The target is the Mycobacterium bifunctional enzyme MbtA (salicyl-AMP ligase and salicyl-S-ArCP synthetase), possibly just one domain of it.

Target sequence: MVTGRVKDVICRAGETIAASDLEEQLLSHPAIFSAAAVGLPDQYLGEKICAAVVFAGAPITLAELNGYLDRRGVAAHTRPDQLVAMPALPTTPIGKIDKRAIVRQLGIATGPVTTQRCH

Starting minibinder sequence: GNNPEDNILLLIPADPKIKTKKKAEKYLLKELRKWLKKYGVEGKYKPSYPIFKDEGQFFALFTLVPLPQ

Predicted structure:
Amino acid sequence: MVTGRVKDVICRAGETIAASDLEEQLLSHPAIFSAAAVGLPDQYLGEKICAAVVFAGAPITLAELNGYLDRRGVAAHTRPDQLVAMPALPTTPIGKIDKRAIVRQLGIATGPVTTQRCH
Amino acid sequence: GNNPEDNILLLIPADPKIKTKKKAEKYLLKELRKWLKKYGVEGKYKPSYPIFKDEGQFFALFTLVPLPQ
Repeated sequence: MVTGRVKDVICRAGETIAASDLEEQLLSHPAIFSAAAVGLPDQYLGEKICAAVVFAGAPITLAELNGYLDRRGVAAHTRPDQLVAMPALPTTPIGKIDKRAIVRQLGIATGPVTTQRCH
Repeated sequence: GNNPEDNILLLIPADPKIKTKKKAEKYLLKELRKWLKKYGVEGKYKPSYPIFKDEGQFFALFTLVPLPQ
């Protein structure tokens, strides 16, 4: 649950998506134990939707997740563009999911610093 | 070719007490093996390990590519 006072939204290709709506759909999948939906900067979309998850059982791929969401009738614009597994989602000192940390870490991992060639 | 939607992306933090990249690499490879075993997934990862730091802690982003057959 976000703060409850500030909307947690992702603006993808000009469309506003409530992160909580996507998170509810993600948590409906039996393979997903916990989930956070975040917006990451994207050159073409403005923001891309990233689902950061801890798996409950056998992992699923992005293709499998989006097939599931399609069968549930979830609108195409609310489906994640990226799925990233973590052993645990980062939390604040009071135990809430720390979306700022998720966005920062994924931005570093997929940003210009992480795109250099490795030999 | 390979469809990226078929890959598994896995972000693993190193123990925050680890101070050197060399020790972080050893730790993160061990954690990757534990994760693969825990979830029963047999996959590939890239030979290079793009390890990065955030607020003094090392991380790795692994790409697990499906094995043929």

Every structure and binding effect described here is a computational prediction, not a measurement.

The first step is L9→E, in the binder's first strand. L9 lies against the target's Q82 and V84 and makes a backbone hydrogen bond with A85. Swapping in glutamate is predicted to leave an equally good binder, so the starting design remains the running best. E9 keeps those contacts and adds a hydrogen bond to Q82. That bond may only just repay the cost of putting a charge beside a hydrophobic valine.

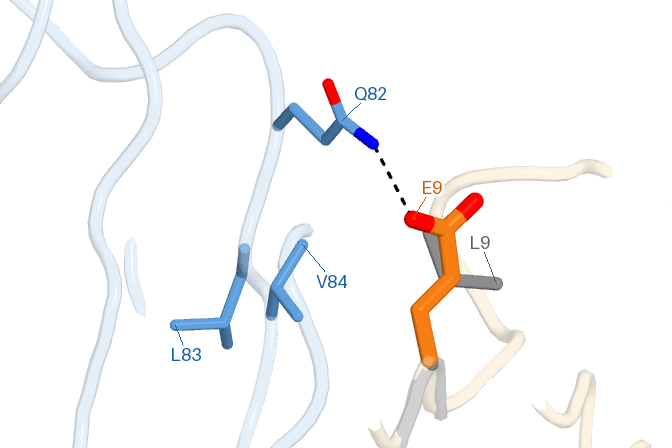
Binder L9→E with the target's Q82, L83 and V84, showing the old side chain in gray, the new one in orange and target residues in blue. In every panel, a dashed line is a polar contact in that particular model; the description keeps to bonds found in a majority of the models.

The next mutation, V41→K, changes a binder loop residue that rests on the target's P59. Predicted binding is preserved, and the running best stands. K41 only grazes P59, and the binder's Y39 loses its side-chain packing with the target's F55. These small contacts at the edge of the interface appear to be dispensable.

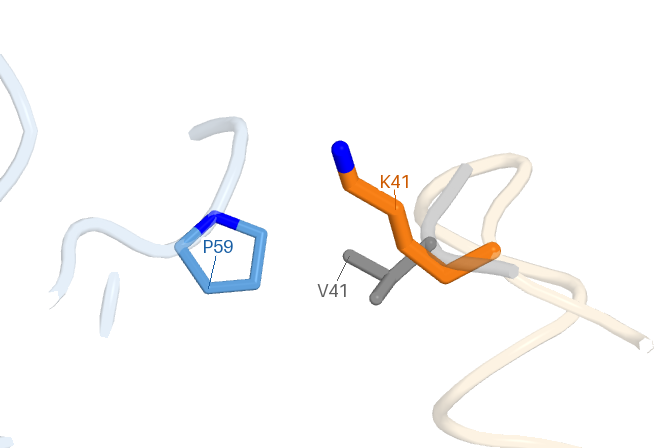
Binder V41→K beside the target's P59.

L11→V shortens a first-strand residue that hydrogen bonds through its backbone to the target's A85 and reaches M86 and L106 with its side chain. The variant is modelled to bind as well as the running best and is not kept. V11 holds the same contacts and also meets V84. Valine branches at its β-carbon, which suits a strand, and it seems large enough for this hydrophobic patch.

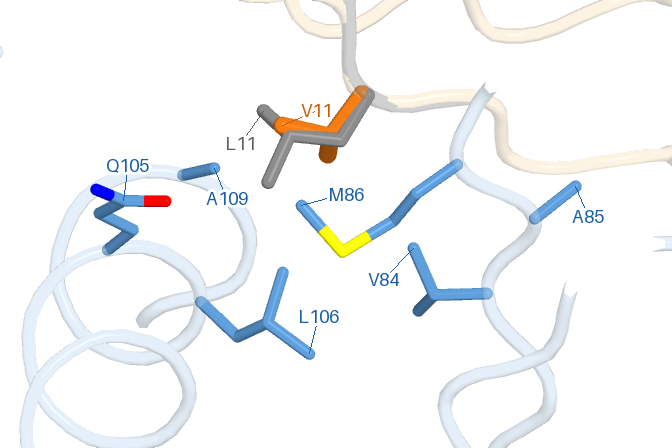
Binder L11→V among the target's V84, A85, M86, Q105, L106 and A109.

P13→A replaces a proline in the same strand that just brushes the target's P87. The prediction is probably indistinguishable from the running best, which stays. A13 has no lasting contact with the target. Elsewhere, the binder's F59 gains the target's I108 while the binder's V41 leaves the target's P59. The proline ring evidently contributes little in this design.

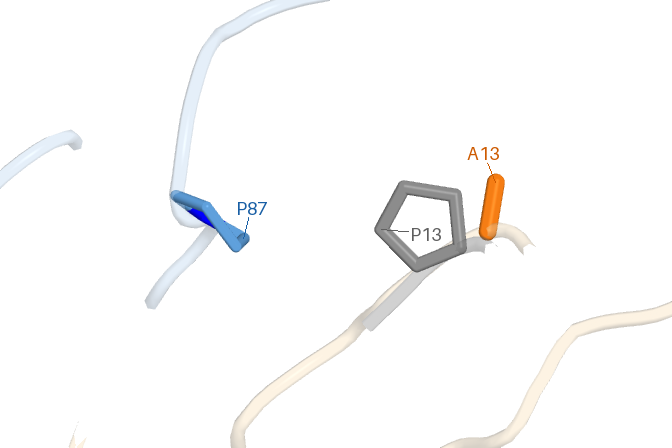
Binder P13→A near the target's P87.

The following step pairs E5→K with L9→I. The binder's loop residue E5 lies along the target's L62 and A63 and hydrogen bonds to their backbone, while L9 covers Q82 and V84. Swapping in both is expected to give an equally good binder, and neither is carried forward. K5 loses the hydrogen bonds and only skims T61, L62 and A63. I9 keeps V84 and the backbone bond to A85 but gives up Q82. The binder's I8 picks up the target's T61, and V41 slips off P59. The N-terminal loop's hold may be unimportant, though gains and losses could be cancelling.

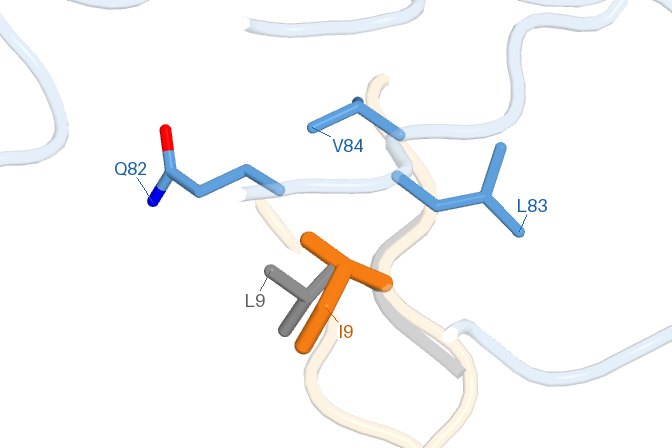
Binder L9→I with the target's Q82, L83 and V84.

L11→I and E55→G come together. L11 touches the target's M86 and L106 and pairs with A85, and E55, in a binder loop, forms a salt bridge with the target's R104. The double mutant's computed binding is preserved, so the running best is unchanged. I11 keeps the leucine's contacts and adds V84, while G55 makes no stable contact. Either the salt bridge is worth little or the isoleucine makes up for it.

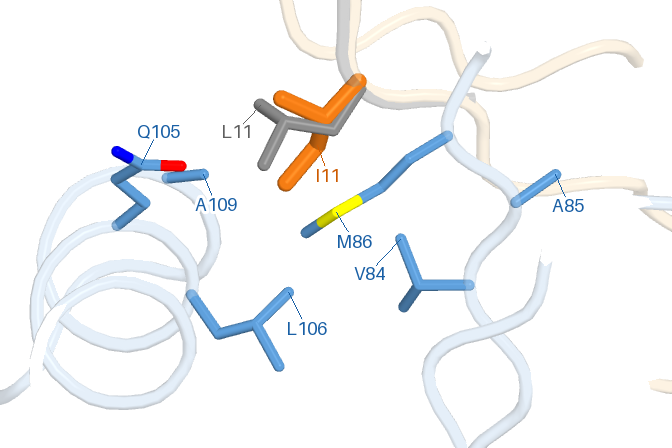
Binder L11→I among the target's V84, A85, M86, Q105, L106 and A109.

L11→I is then tried alone, again replacing the leucine that meets the target's A85, M86 and L106. This variant is predicted to be as good a binder as the running best and is set aside. I11 makes the same contacts as in the double mutant, including V84. Since the result is alike with or without E55, that residue's salt bridge probably adds little, as is common for ion pairs exposed to water.

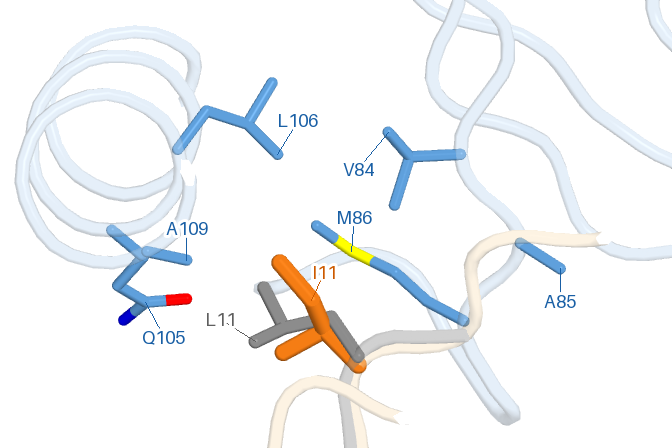
The single binder mutation L11→I with the target's V84, A85, M86, Q105, L106 and A109.

D6→E lengthens an acidic residue in the binder's N-terminal loop that makes only glancing contact with the target's T61 and A63. Its predicted binding probably cannot be told apart from that of the running best, which is retained. E6 brushes T61 alone, and the binder also loses V41's contact with P59 and E55's bridge to R104. An extra methylene on so peripheral a residue likely has nothing to grip.

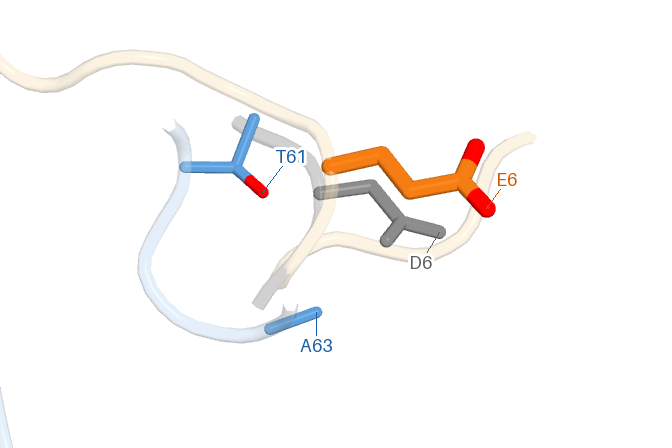
Binder D6→E near the target's T61 and A63.

L9→F puts an aromatic ring where leucine lies over the target's Q82 and V84. Swapping it in should, by the prediction, leave binding equally good, and it is not adopted. F9 keeps V84 and the backbone bond to A85 but not Q82, and the binder's E5 loses its hydrogen bond to the target's L62. Glutamate, isoleucine and phenylalanine have all been tolerated here, which suggests that the backbone pairing matters more than the side chain.

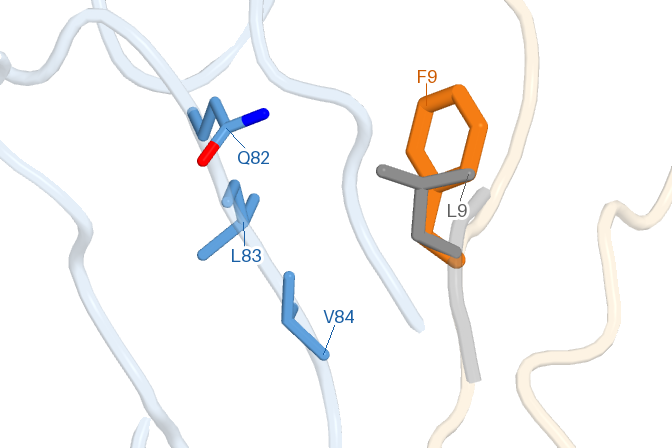
Binder L9→F with the target's Q82, L83 and V84.

L61→I alters a residue in the binder's third strand that sits against A109 of a target helix. The mutant's modelled binding is preserved, leaving the running best in place. I61 touches A109 too. The isomers seem to cover this small hydrophobic spot equally well.

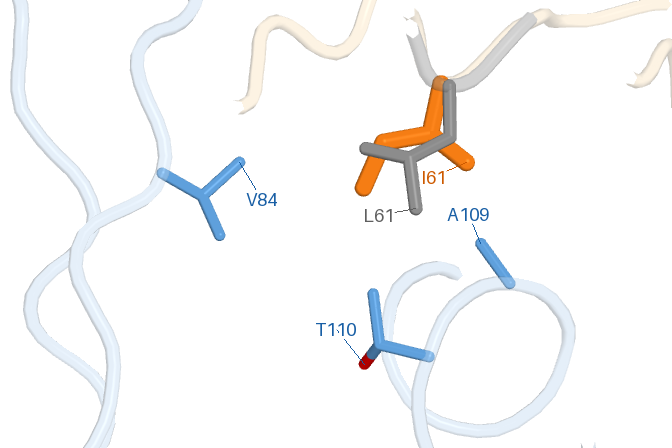
Binder L61→I with the target's V84, A109 and T110.

W35→Y and Y39→R both fall in the binder's helix. W35 leans on the target's F55 and P59, and Y39 contacts F55, G57 and P59 while hydrogen bonding to the F55 backbone. The variant is computed to bind as well as the running best, and both mutations are dropped. Y35 meets the target's P87 instead. R39 keeps the hydrogen bond and the G57 contact, and the binder's I8 gains T61. The new contacts may offset the lost aromatic packing, but the two mutations cannot be judged separately.

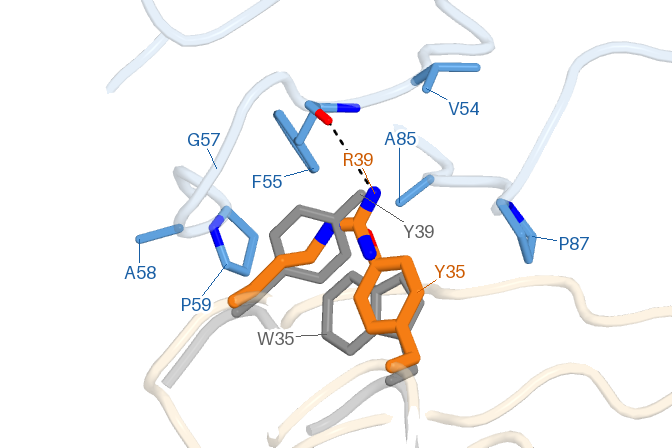
Binder W35→Y and Y39→R with the target's V54, F55, G57, A58, P59, A85 and P87.

Another step combines L11→P with E55→K. L11 supplies a backbone bond to the target's A85 and contacts with M86 and L106, and E55 pairs with R104. The prediction is probably looser binding than the running best, so the pair is discarded. P11 touches V84, M86, Q105 and L106, but the bond to A85 is gone, and K55 brings a positive charge close to R104. The binder's L10 gains P87 and W35 gains A85, while V41 loses P59. Proline has no backbone NH to donate and fits strands poorly, so broken pairing is a plausible cause. Charge repulsion could also contribute, and this step does not separate the two.

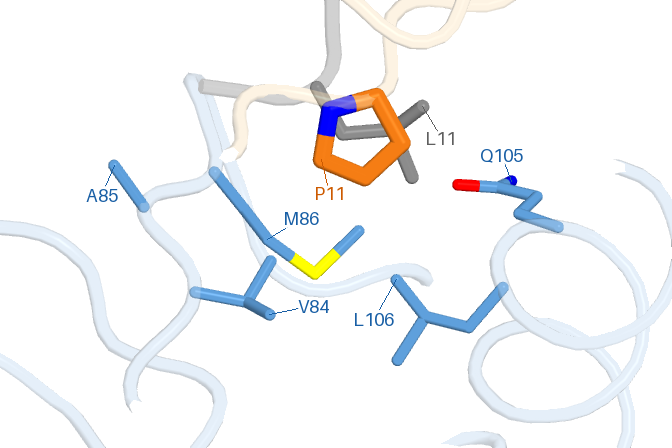
Binder L11→P with the target's V84, A85, M86, Q105 and L106.

L11→Y places a larger, partly polar side chain where leucine meets the target's M86 and L106 and pairs with A85. Swapping in tyrosine is predicted to make a stronger binder, and this becomes the running best. Y11 keeps all of those contacts and extends to Q105. Nearby, the binder's F59 moves from the target's Q105 to I108 and A109, F52 loses I108, and D54 no longer lies against R104. The gain may come from a reshuffled fit along the target helix with the strand pairing intact, and need not reflect size itself.

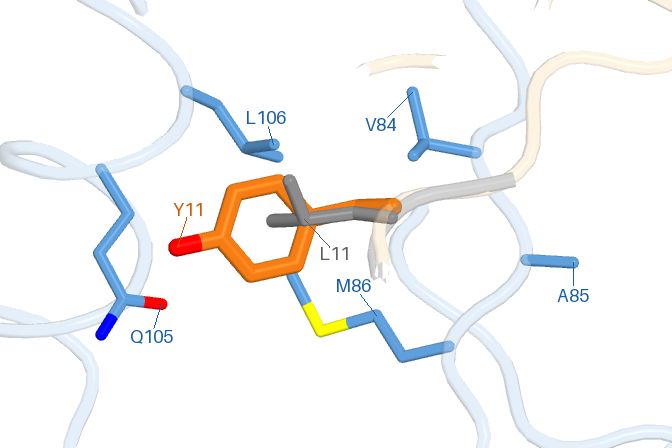
Binder L11→Y with the target's V84, A85, M86, Q105 and L106.

On that background, S48→T and P50→V change two residues of the binder's second strand, neither in regular contact with the target. The mutant's predicted binding is enhanced, and both mutations join Y11 in the running best. T48 and V50 do not engage the target either, but the binder's F52 regains I108. Threonine and valine favor strands, and replacing proline restores a backbone NH, so a better-formed sheet may be presenting the binding residues more firmly. Neither mutation can be credited alone.

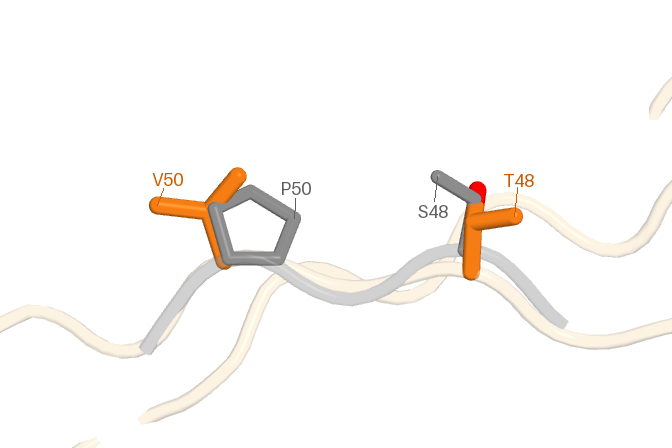
Binder S48→T and P50→V, with no target residue close enough to be drawn.

E55→R reverses the charge of a binder loop residue that, in the current running best, has no persistent contact with the target. The variant is expected to be as good a binder as the running best and is not kept. R55 lies against the target's R104 despite their like charges. Arginines can stack, and water may screen the repulsion. This tolerance makes proline the likelier culprit in the earlier L11→P, E55→K pair, although the residue and the background differ.

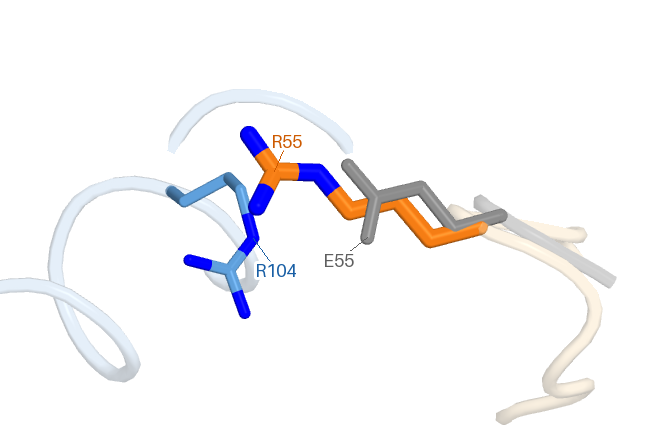
Binder E55→R beside the target's R104.

Y11→V removes a tyrosine that now contacts the target's M86, Q105 and L106, hydrogen bonds to Q105 and pairs with A85. The prediction is probably tighter binding than the running best, and V11 is carried forward. The valine keeps L106 and the backbone bond, gains V84 and gives up M86 and Q105. The binder's P13 settles on P87 and D54 on R104 and Q105, while F59 loses I108. Valine at this position made no difference in the starting design, so its benefit seems to depend on T48 and V50. With that strand changed, a compact side chain may let the binder seat more closely, though the contacts do not establish this.

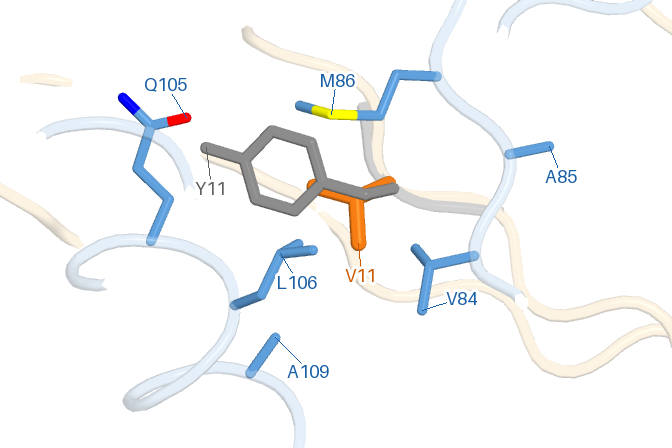
Binder Y11→V among the target's V84, A85, M86, Q105, L106 and A109.

The best design overall carries L11→V, S48→T and P50→V. It is predicted to bind far better than the starting design, and its interface is modelled with confidence.

Final sequence: GNNPEDNILLVIPADPKIKTKKKAEKYLLKELRKWLKKYGVEGKYKPTYVIFKDEGQFFALFTLVPLPQ

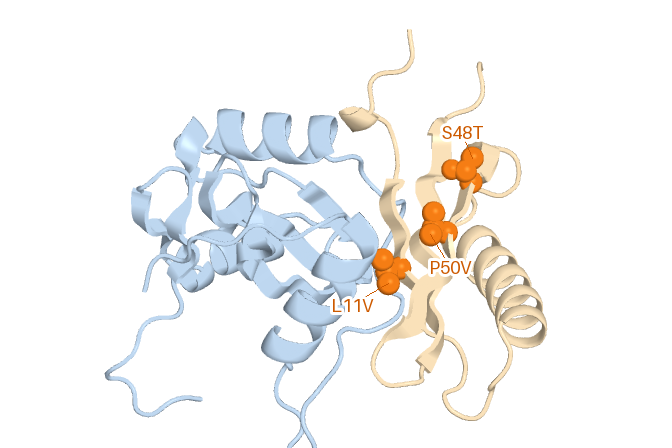
The whole final complex, with the target in pale blue, the binder in pale orange and the side chains that differ from the start as orange spheres.

For this target, the predictions favor a binder strand that pairs with the backbone of A85 through positions 9 and 11, with residues 9 to 13 covering the target's V84 through P87. Position 9 accepts varied side chains. Position 11 does well with a hydrophobic or aromatic residue that reaches the target's L106, and valine is preferred to tyrosine once T48 and V50 are present. Those strand-forming residues help as a pair without touching the target, so the binder's own sheet deserves attention.

Around that core, the favored design sets F52, F59 and L61 against the target helix at Q105, I108 and A109, with the acidic D54 at R104. Of these, only L61 was varied, and isoleucine serves equally well. On the other side, the binder's W35 and Y39 cover the target's F55 and P59, although a tyrosine and arginine pair is tolerated. The substitutions tried at binder positions 5, 6, 13 and 41 offer no predicted gain, and the charge at 55 seems to matter little. The main thing to avoid is probably proline at position 11, or anything else that breaks the backbone pairing with A85.